Scientist: The target is a stress responsive protein from Clostridia.

Target sequence: MLYHNVMWKFCDAEGKTRDENIEIVRAGLTALPEKISEIKSLTFIKNEVVCDRNFDAMLTVVTENEDDLNAYKVHPEHQKVASYVKKVTSGRAAVDYYK

Starting minibinder: QYEYLIRYLRRIARDSSAPRSERRMARNVARFLQRVAEANSDEEVQEIAEEVADLAERFFEGGDEEAFEELLDQFENDV

Predicted structure:
């Protein structure tokens, strides 16, 4: 299966604090598995160790293959969440791998 | 709702004379708009769809390369 891992740095934006934005994005992402059948698994975790170099949160999405990852990425419900993520994050890193 | 544009984009996606990146984007936009057309989408999704359709028309019909960069930002720099 294909493992899609994404990390972000969040910021105060959209009239919300950084922590409020992390929670809004977590809620939006964790609602996606019931809406997007290509998602085999979705995990969202928050950084718990205070370190300036750490990202603030990480998403792991599992799909069958690259086509299903594409279907996830272009899905309207994902695009809605992604549009908000862009407004409230200042850094992004990702690693995709098969296992 | 987007039936004409979806058919146009699917034709581009199959056109072997078009650059691979443009064929991939045409497929992505068509897939997105097809799902919007099939769902009872909320207002925020409808607003995104209108923006995406406008960008797609500006690039694929009008050659606006800035519109293509915005489509890339929409679909390839995502979550």
């Amino acid at each position: 299966m294909l493992y899609h891992n994404v990390m972000w740095k969040f910021c105060d934006a959209e009239g919300k604090t950084r922590d409020e934005n992390i929670e809004i994005v977590r809620a939006g992402l964790t609602a996606l598995p019931e809406k997007i059948s290509e998602i085999k698994s979705l995990t969202f975790i928050k950084n718990e160790v205070v370190c300036d170099r750490n990202f603030d949160a990480m998403l792991t999405v599992v799909t069958e293959n690259e086509d299903d990852l594409n279907a996830y990425k272009v899905h309207p419900e994902h695009q809605k969440v992604a549009s908000y993520v862009k407004k409230v994050t200042s850094g992004r890193a990702a690693v995709d791998y098969y296992k | 709702q987007y039936e004409y544009l979806i058919r146009y984009l699917r034709r581009i996606a199959r056109d072997s004379s078009a650059p691979r990146s443009e064929r991939r984007m045409a497929r992505n936009v068509a897939r997105f708009l097809q799902r919007v057309a099939e769902a009872n989408s909320d207002e925020e999704v409808q607003e995104i769809a209108e923006e995406v359709a406008d960008l797609a028309e500006r690039f694929f019909e009008g050659g606006d390369e800035e519109a293509f960069e915005e489509l890339l930002d929409q679909f390839e720099n995502d979550v």

Colleague: Every structure and effect we discuss comes from a model's assessment of the interface, not from measurement.

Scientist: The first mutant is Asn28→Ser + Val36→Leu + Val45→Ser + Phe75→Leu. On the target, Asn28 touches Asn70 and Val74, both valines touch Pro76, Val45 also meets Lys80, and Phe75 lies against Val74 and Gln79.

Colleague: Predicted affinity is lower. Leu75 keeps its partners, but Ser28 loses the target's Val74, and Leu36 and Ser45 only graze the surface. Thinner packing may be responsible.

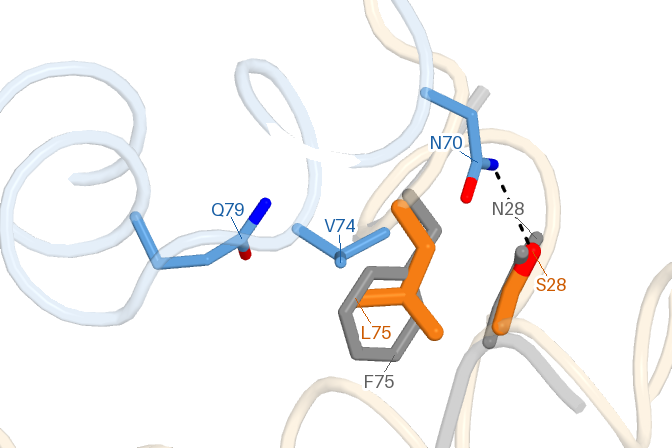
Phe75→Leu and Asn28→Ser near the target's Asn70, Val74 and Gln79, with old side chains gray, new ones orange and target residues blue. Here and below, any dashes link polar atoms that lie close in one sampled model; only those that persist from model to model count as bonds in the text.

Scientist: What about Asn28→Asp + Arg31→Glu + Val45→Phe + Asp78→Glu? Arg31 and Asp78 form salt bridges with the target's Asp67 and Lys73.

Colleague: The modelled interface deteriorates sharply. Both bridges vanish, as do the hydrogen bonds to the target's Asn70. New acids near its Asp67 may be repelled.

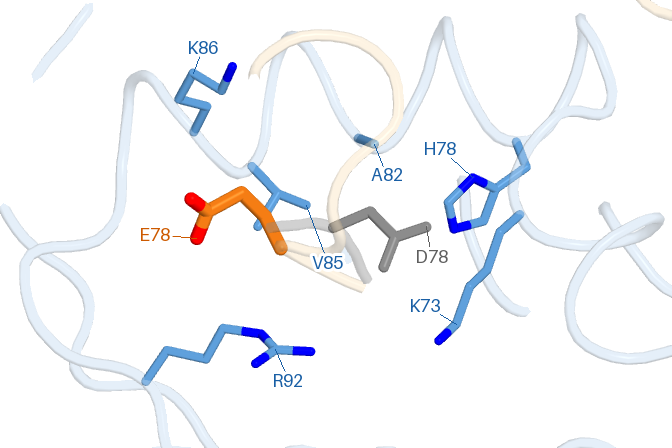
Asp78→Glu near the target's Lys73, His78 and Arg92.

Scientist: And Val79→Ala alone? This terminal valine contacts the target's Trp8, Leu29, His78, Ala82 and Val85.

Colleague: It is predicted to be harmless, without improving on the start. Alanine retains Trp8 packing and backbone hydrogen bonds to the target's His4 and His78, adding one to Tyr72. The backbone may matter more than side-chain bulk.

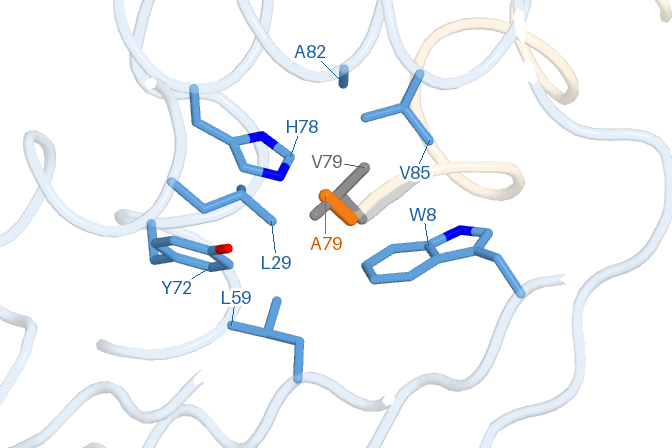
Val79→Ala near the target's Trp8, Tyr72 and His78.

Scientist: Asn28 hydrogen-bonds to the target's Asn70. How does Asn28→Leu fare?

Colleague: It is predicted to diminish binding greatly, and the model cannot place the binder reliably. Leucine is similar in size but lacks the amide, suggesting that the hydrogen bond matters.

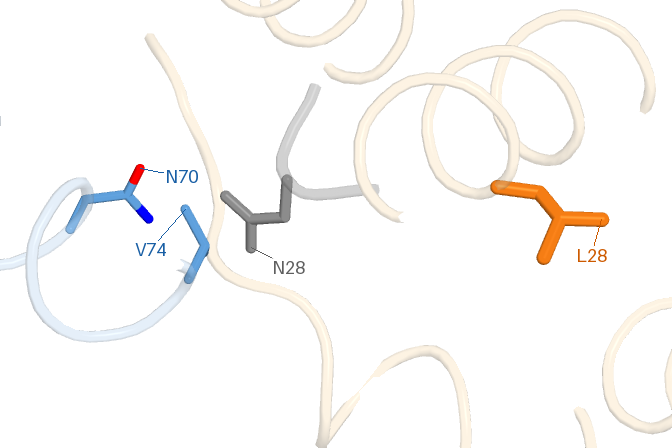
Asn28→Leu laid onto the earlier pose, beside the target's Asn70 and Val74.

Scientist: Next is Arg31→Thr + Arg35→Ser + Asp42→Glu + Phe75→Gln. The acidic target residues Asp67 and Glu38 pair with the arginines, and its Lys80 with Asp42.

Colleague: This is a much poorer predicted binder. Glu42 keeps its bridge, but both arginine bridges go, Gln75 finds no stable partner, and Asn28 loses its hydrogen bond. Removing the phenyl ring from the target's nonpolar Val74 may contribute.

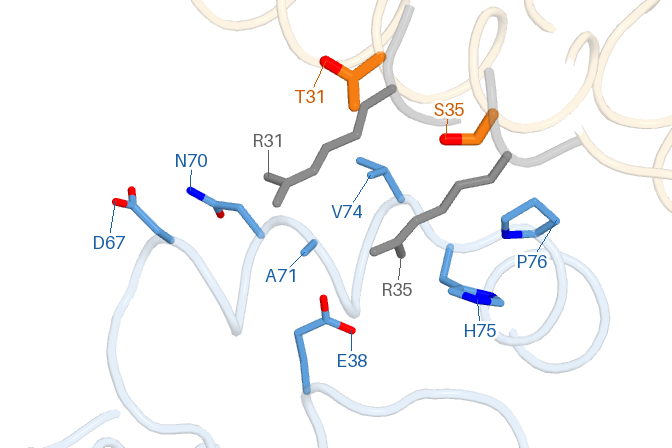
Arg31→Thr and Arg35→Ser near the target's Glu38, Asp67 and Pro76.

Scientist: Consider Asn28→Leu + Asp73→Glu + Asp78→Ser + Val79→Ala. Asp73 pairs with the target's Lys86, and Asp78 with its Lys73.

Colleague: Predicted affinity is far lower, with no trustworthy placement. Leu28 does that alone, so we learn little about its companions.

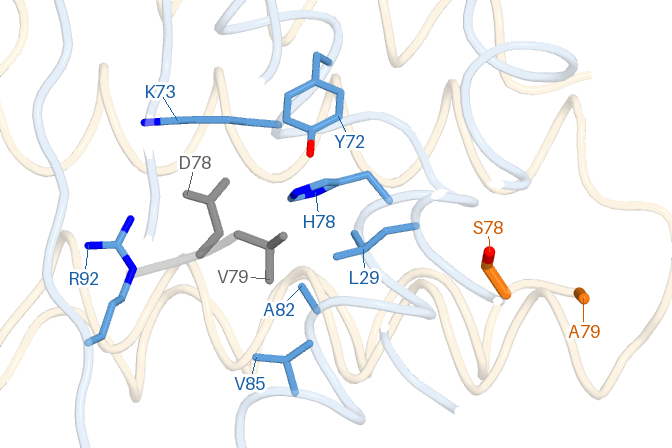
Val79→Ala and Asp78→Ser laid onto the earlier pose, near the target's Lys73, His78 and Arg92.

Scientist: Then Phe32→Met + Arg35→Lys + Val45→Leu + Asp73→Glu? Phe32 covers the target's Val74, Pro76 and Gln79, while Arg35 rests on its His75 and Pro76.

Colleague: The combination is predicted to be very harmful, leaving the pose uncertain. These replacements look conservative, but flexible methionine may substitute poorly for a flat ring.

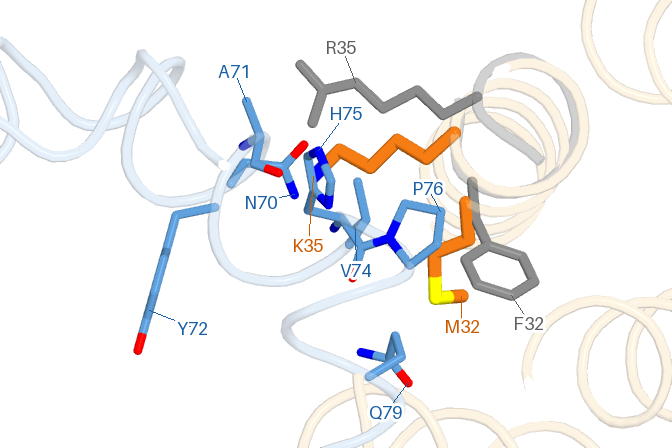
Arg35→Lys and Phe32→Met laid onto the earlier pose, near the target's Val74, His75 and Pro76.

Scientist: What of Phe32→Asp + Arg35→Glu + Asp42→Glu + Phe75→Leu? Both phenylalanines contact the target's Val74 and Gln79.

Colleague: The modelled interface deteriorates badly, and no dependable pose emerges. Burying Asp32 against nonpolar atoms would be costly, and Glu35 could repel the target's Glu38.

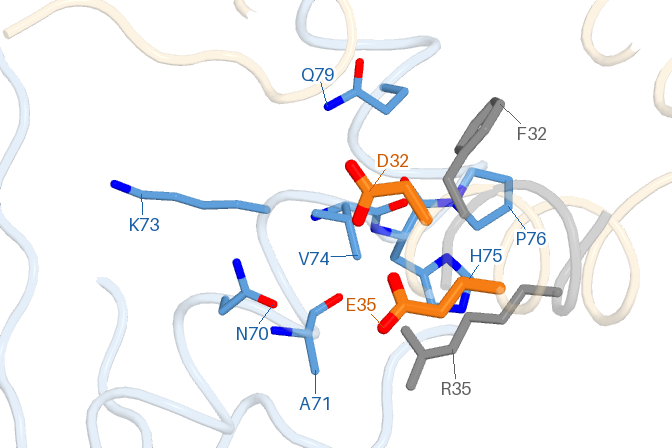
Arg35→Glu and Phe32→Asp laid onto the earlier pose, near the target's Val74, His75 and Pro76.

Scientist: Val79 sits against the target's Trp8 and His78. What does Val79→Phe do?

Colleague: It is predicted to diminish binding. The ring reaches the target's Val6 and Leu59, but the backbone hydrogen bonds to its His4 and His78 disappear. The bulk probably displaces the chain end.

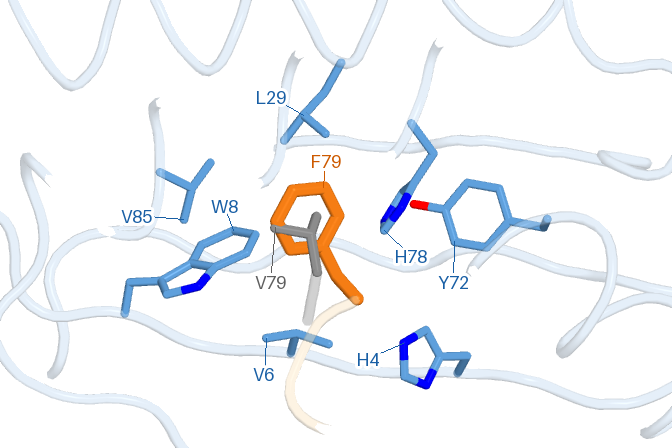
Val79→Phe near the target's His4, Val6, Trp8 and His78.

Scientist: Now Arg31→Gln + Gln74→Met + Asp78→Ser + Val79→Ala. On the target, Arg31 engages Asp67 and Asn70, Gln74 engages Gln79, Asp78 meets Lys73 and Arg92, and Val79 touches Trp8.

Colleague: Predicted affinity is higher, making this the best design so far, so all four carry forward. Gln31 touches the target's Val74, while the backbones of Met74, Ser78 and Ala79 hydrogen-bond to its Gln79, Arg92 and His78, respectively. The lost salt bridges are apparently dispensable, but the contacts don't explain the gain.

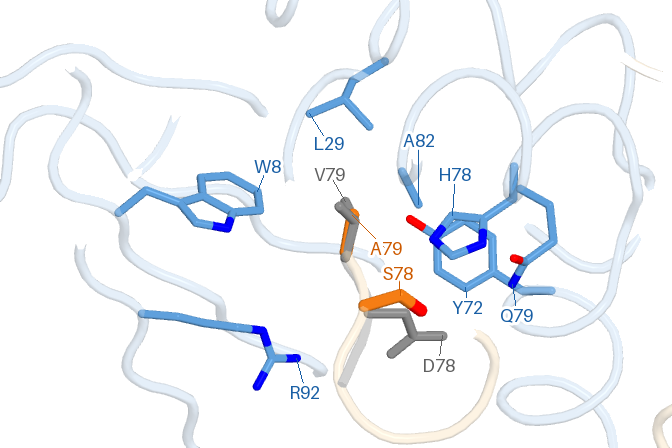
Val79→Ala and Asp78→Ser near the target's Trp8, His78 and Arg92.

Scientist: From there, how about Ile48→Gln + Met74→Leu + Asn77→Ser + Ala79→Ile? On the target, Ile48 contacts Lys80, Met74 bonds to Gln79, Asn77 grazes Arg92, and Ala79 touches Trp8 and His78.

Colleague: That is a far poorer predicted binder. Ile79 adds nonpolar contacts, but Gln48 and Leu74 hardly reach the target, and Ser77 has no steady partner. Looser packing around the target's Gln79 and Lys80 may outweigh the additions.

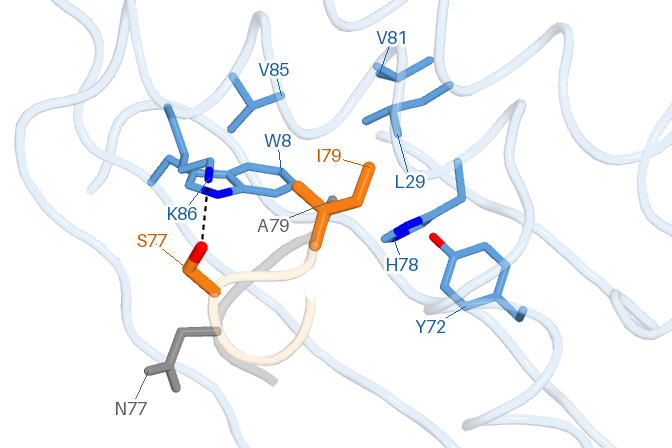
Ala79→Ile and Asn77→Ser near the target's Trp8, Leu29 and His78.

Scientist: And Phe32→Tyr + Val36→Tyr + Phe75→Trp + Asn77→Glu? The first three old residues cover the target's Val74, Pro76 and Gln79 between them.

Colleague: This is predicted to diminish binding severely, with the binder's position unresolved. Three larger side chains may overcrowd the patch.

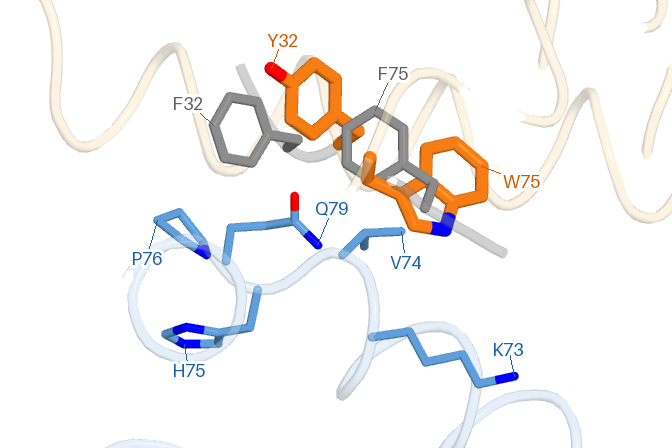
Phe75→Trp and Phe32→Tyr laid onto the earlier pose, near the target's Val74, Pro76 and Gln79.

Scientist: What about Arg35→Met? The arginine bridges to the target's Glu38, hydrogen-bonds to its His75, and lies along His75 and Pro76.

Colleague: It is predicted to boost binding and joins the best design so far. Methionine gives up the polar bonds but still covers both target rings. A long, uncharged chain probably supplies that packing without the cost of stripping water from a charge.

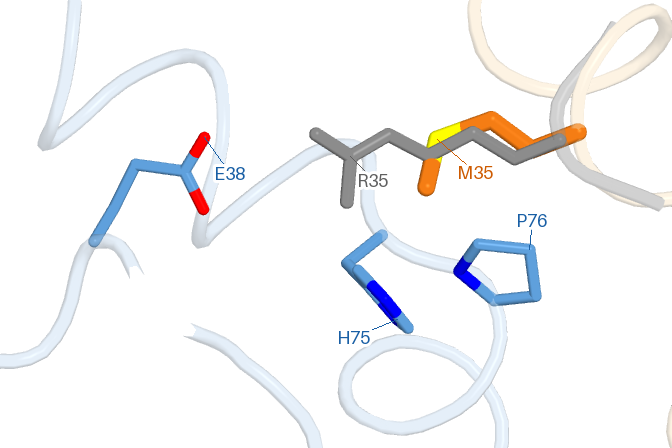
Arg35→Met near the target's Glu38, His75 and Pro76.

Scientist: With Met35 against the target's His75 and Pro76, what does Met35→Val do?

Colleague: The modelled interface deteriorates. Valine touches only Pro76, and the binder's Glu70 loses a bridge to the target's Lys86. Reach seems to matter as well as hydrophobicity.

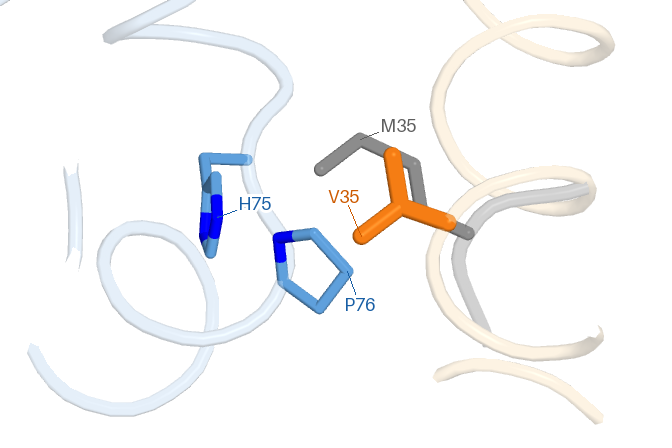
Met35→Val beside the target's His75 and Pro76.

Scientist: Val45 leans on the target's Lys80. And Val45→Ala?

Colleague: Predicted affinity is essentially unchanged, and valine stays. Alanine only brushes that lysine, but the binder's Asp42 now lies against it, perhaps compensating.

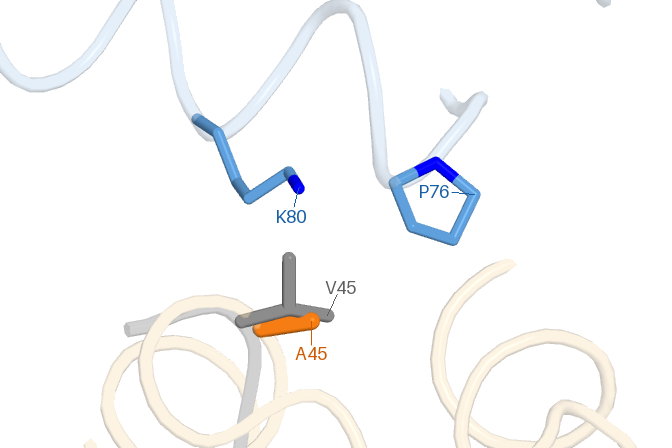
Val45→Ala beside the target's Pro76 and Lys80.

Scientist: Take Asn28→Leu + Asp42→Glu + Phe75→Tyr + Ala79→Val. Their current target partners include Asn70, Lys80, Val74 and His4, respectively.

Colleague: Together they are predicted to be very harmful. Leu28 touches the target's Asn70 without hydrogen bonding, Val79 lacks alanine's backbone bonds, and the binder's Asp73 loses its bridge. Glu42 also approaches the target's like-charged Glu77. Any of these could contribute.

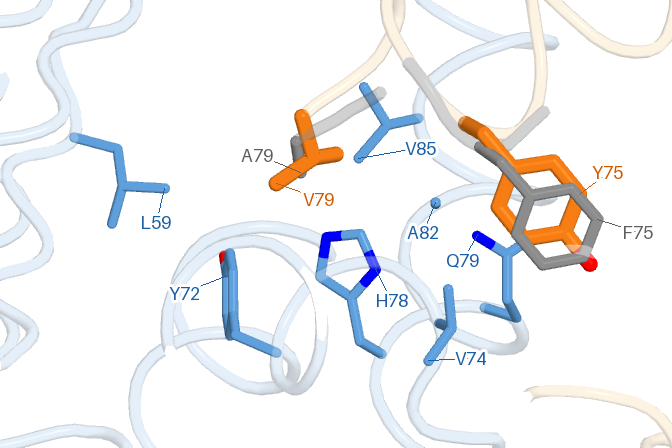
Ala79→Val and Phe75→Tyr near the target's Val74, His78 and Gln79.

Scientist: How about Phe32→Arg + Val45→Leu + Ile48→Leu + Glu76→Arg? On the target, Phe32 contacts Pro76 and Gln79, Val45 and Ile48 contact Lys80, and Glu76 skims Lys73 and Arg92.

Colleague: Predicted affinity is much lower, and the model settles on no reliable pose. Arg32 would put charge on a nonpolar patch, and Arg76 could be repelled by the target's basic residues.

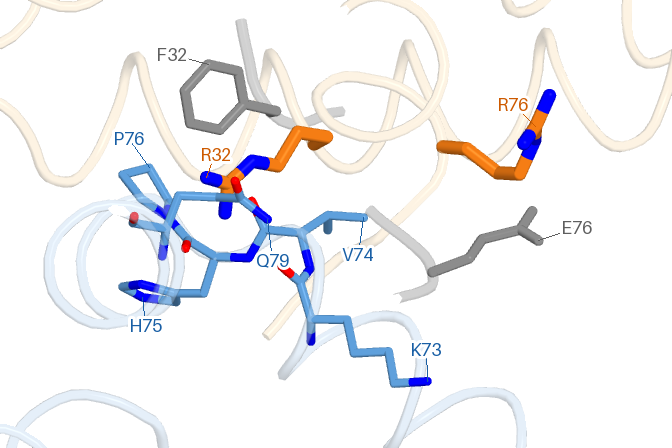
Phe32→Arg and Glu76→Arg laid onto the earlier pose, near the target's Lys73, Pro76 and Gln79.

Scientist: Which design is best overall?

Colleague: The one carrying Arg31→Gln + Arg35→Met + Gln74→Met + Asp78→Ser + Val79→Ala. It is a far better predicted binder than the start, with a confidently modelled interface.

Final sequence: QYEYLIRYLRRIARDSSAPRSERRMARNVAQFLQMVAEANSDEEVQEIAEEVADLAERFFEGGDEEAFEELLDMFENSA

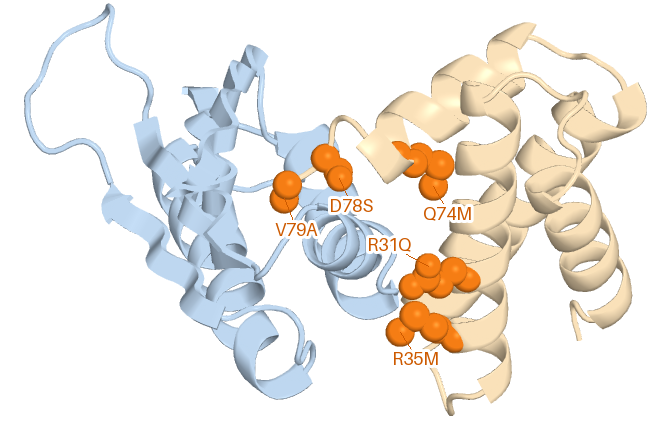
The final complex, with the target pale blue, the binder pale orange and side chains differing from the start as orange spheres.

Scientist: So what does this target want?

Colleague: The predictions favor nonpolar cover over the target's stretch from Val74 to Lys80, supplied by the binder's Phe32, Met35, Val36, Ile48 and Phe75. Position 35 suits a long, uncharged side chain, while 45 tolerates alanine. Every mutant replacing either phenylalanine is a poorer predicted binder, though those replacements never come alone.

Around that patch, the predictions favor Asn28 hydrogen-bonding to the target's Asn70, and the best design keeps acids at 42, 70 and 73 facing the target's Lys80 and Lys86. A small residue at binder position 79 leaves the backbone able to bond with the target's His4 and His78. The models argue against leucine at 28, valine at 35 and phenylalanine at 79, and more tentatively against charge or extra bulk at 32.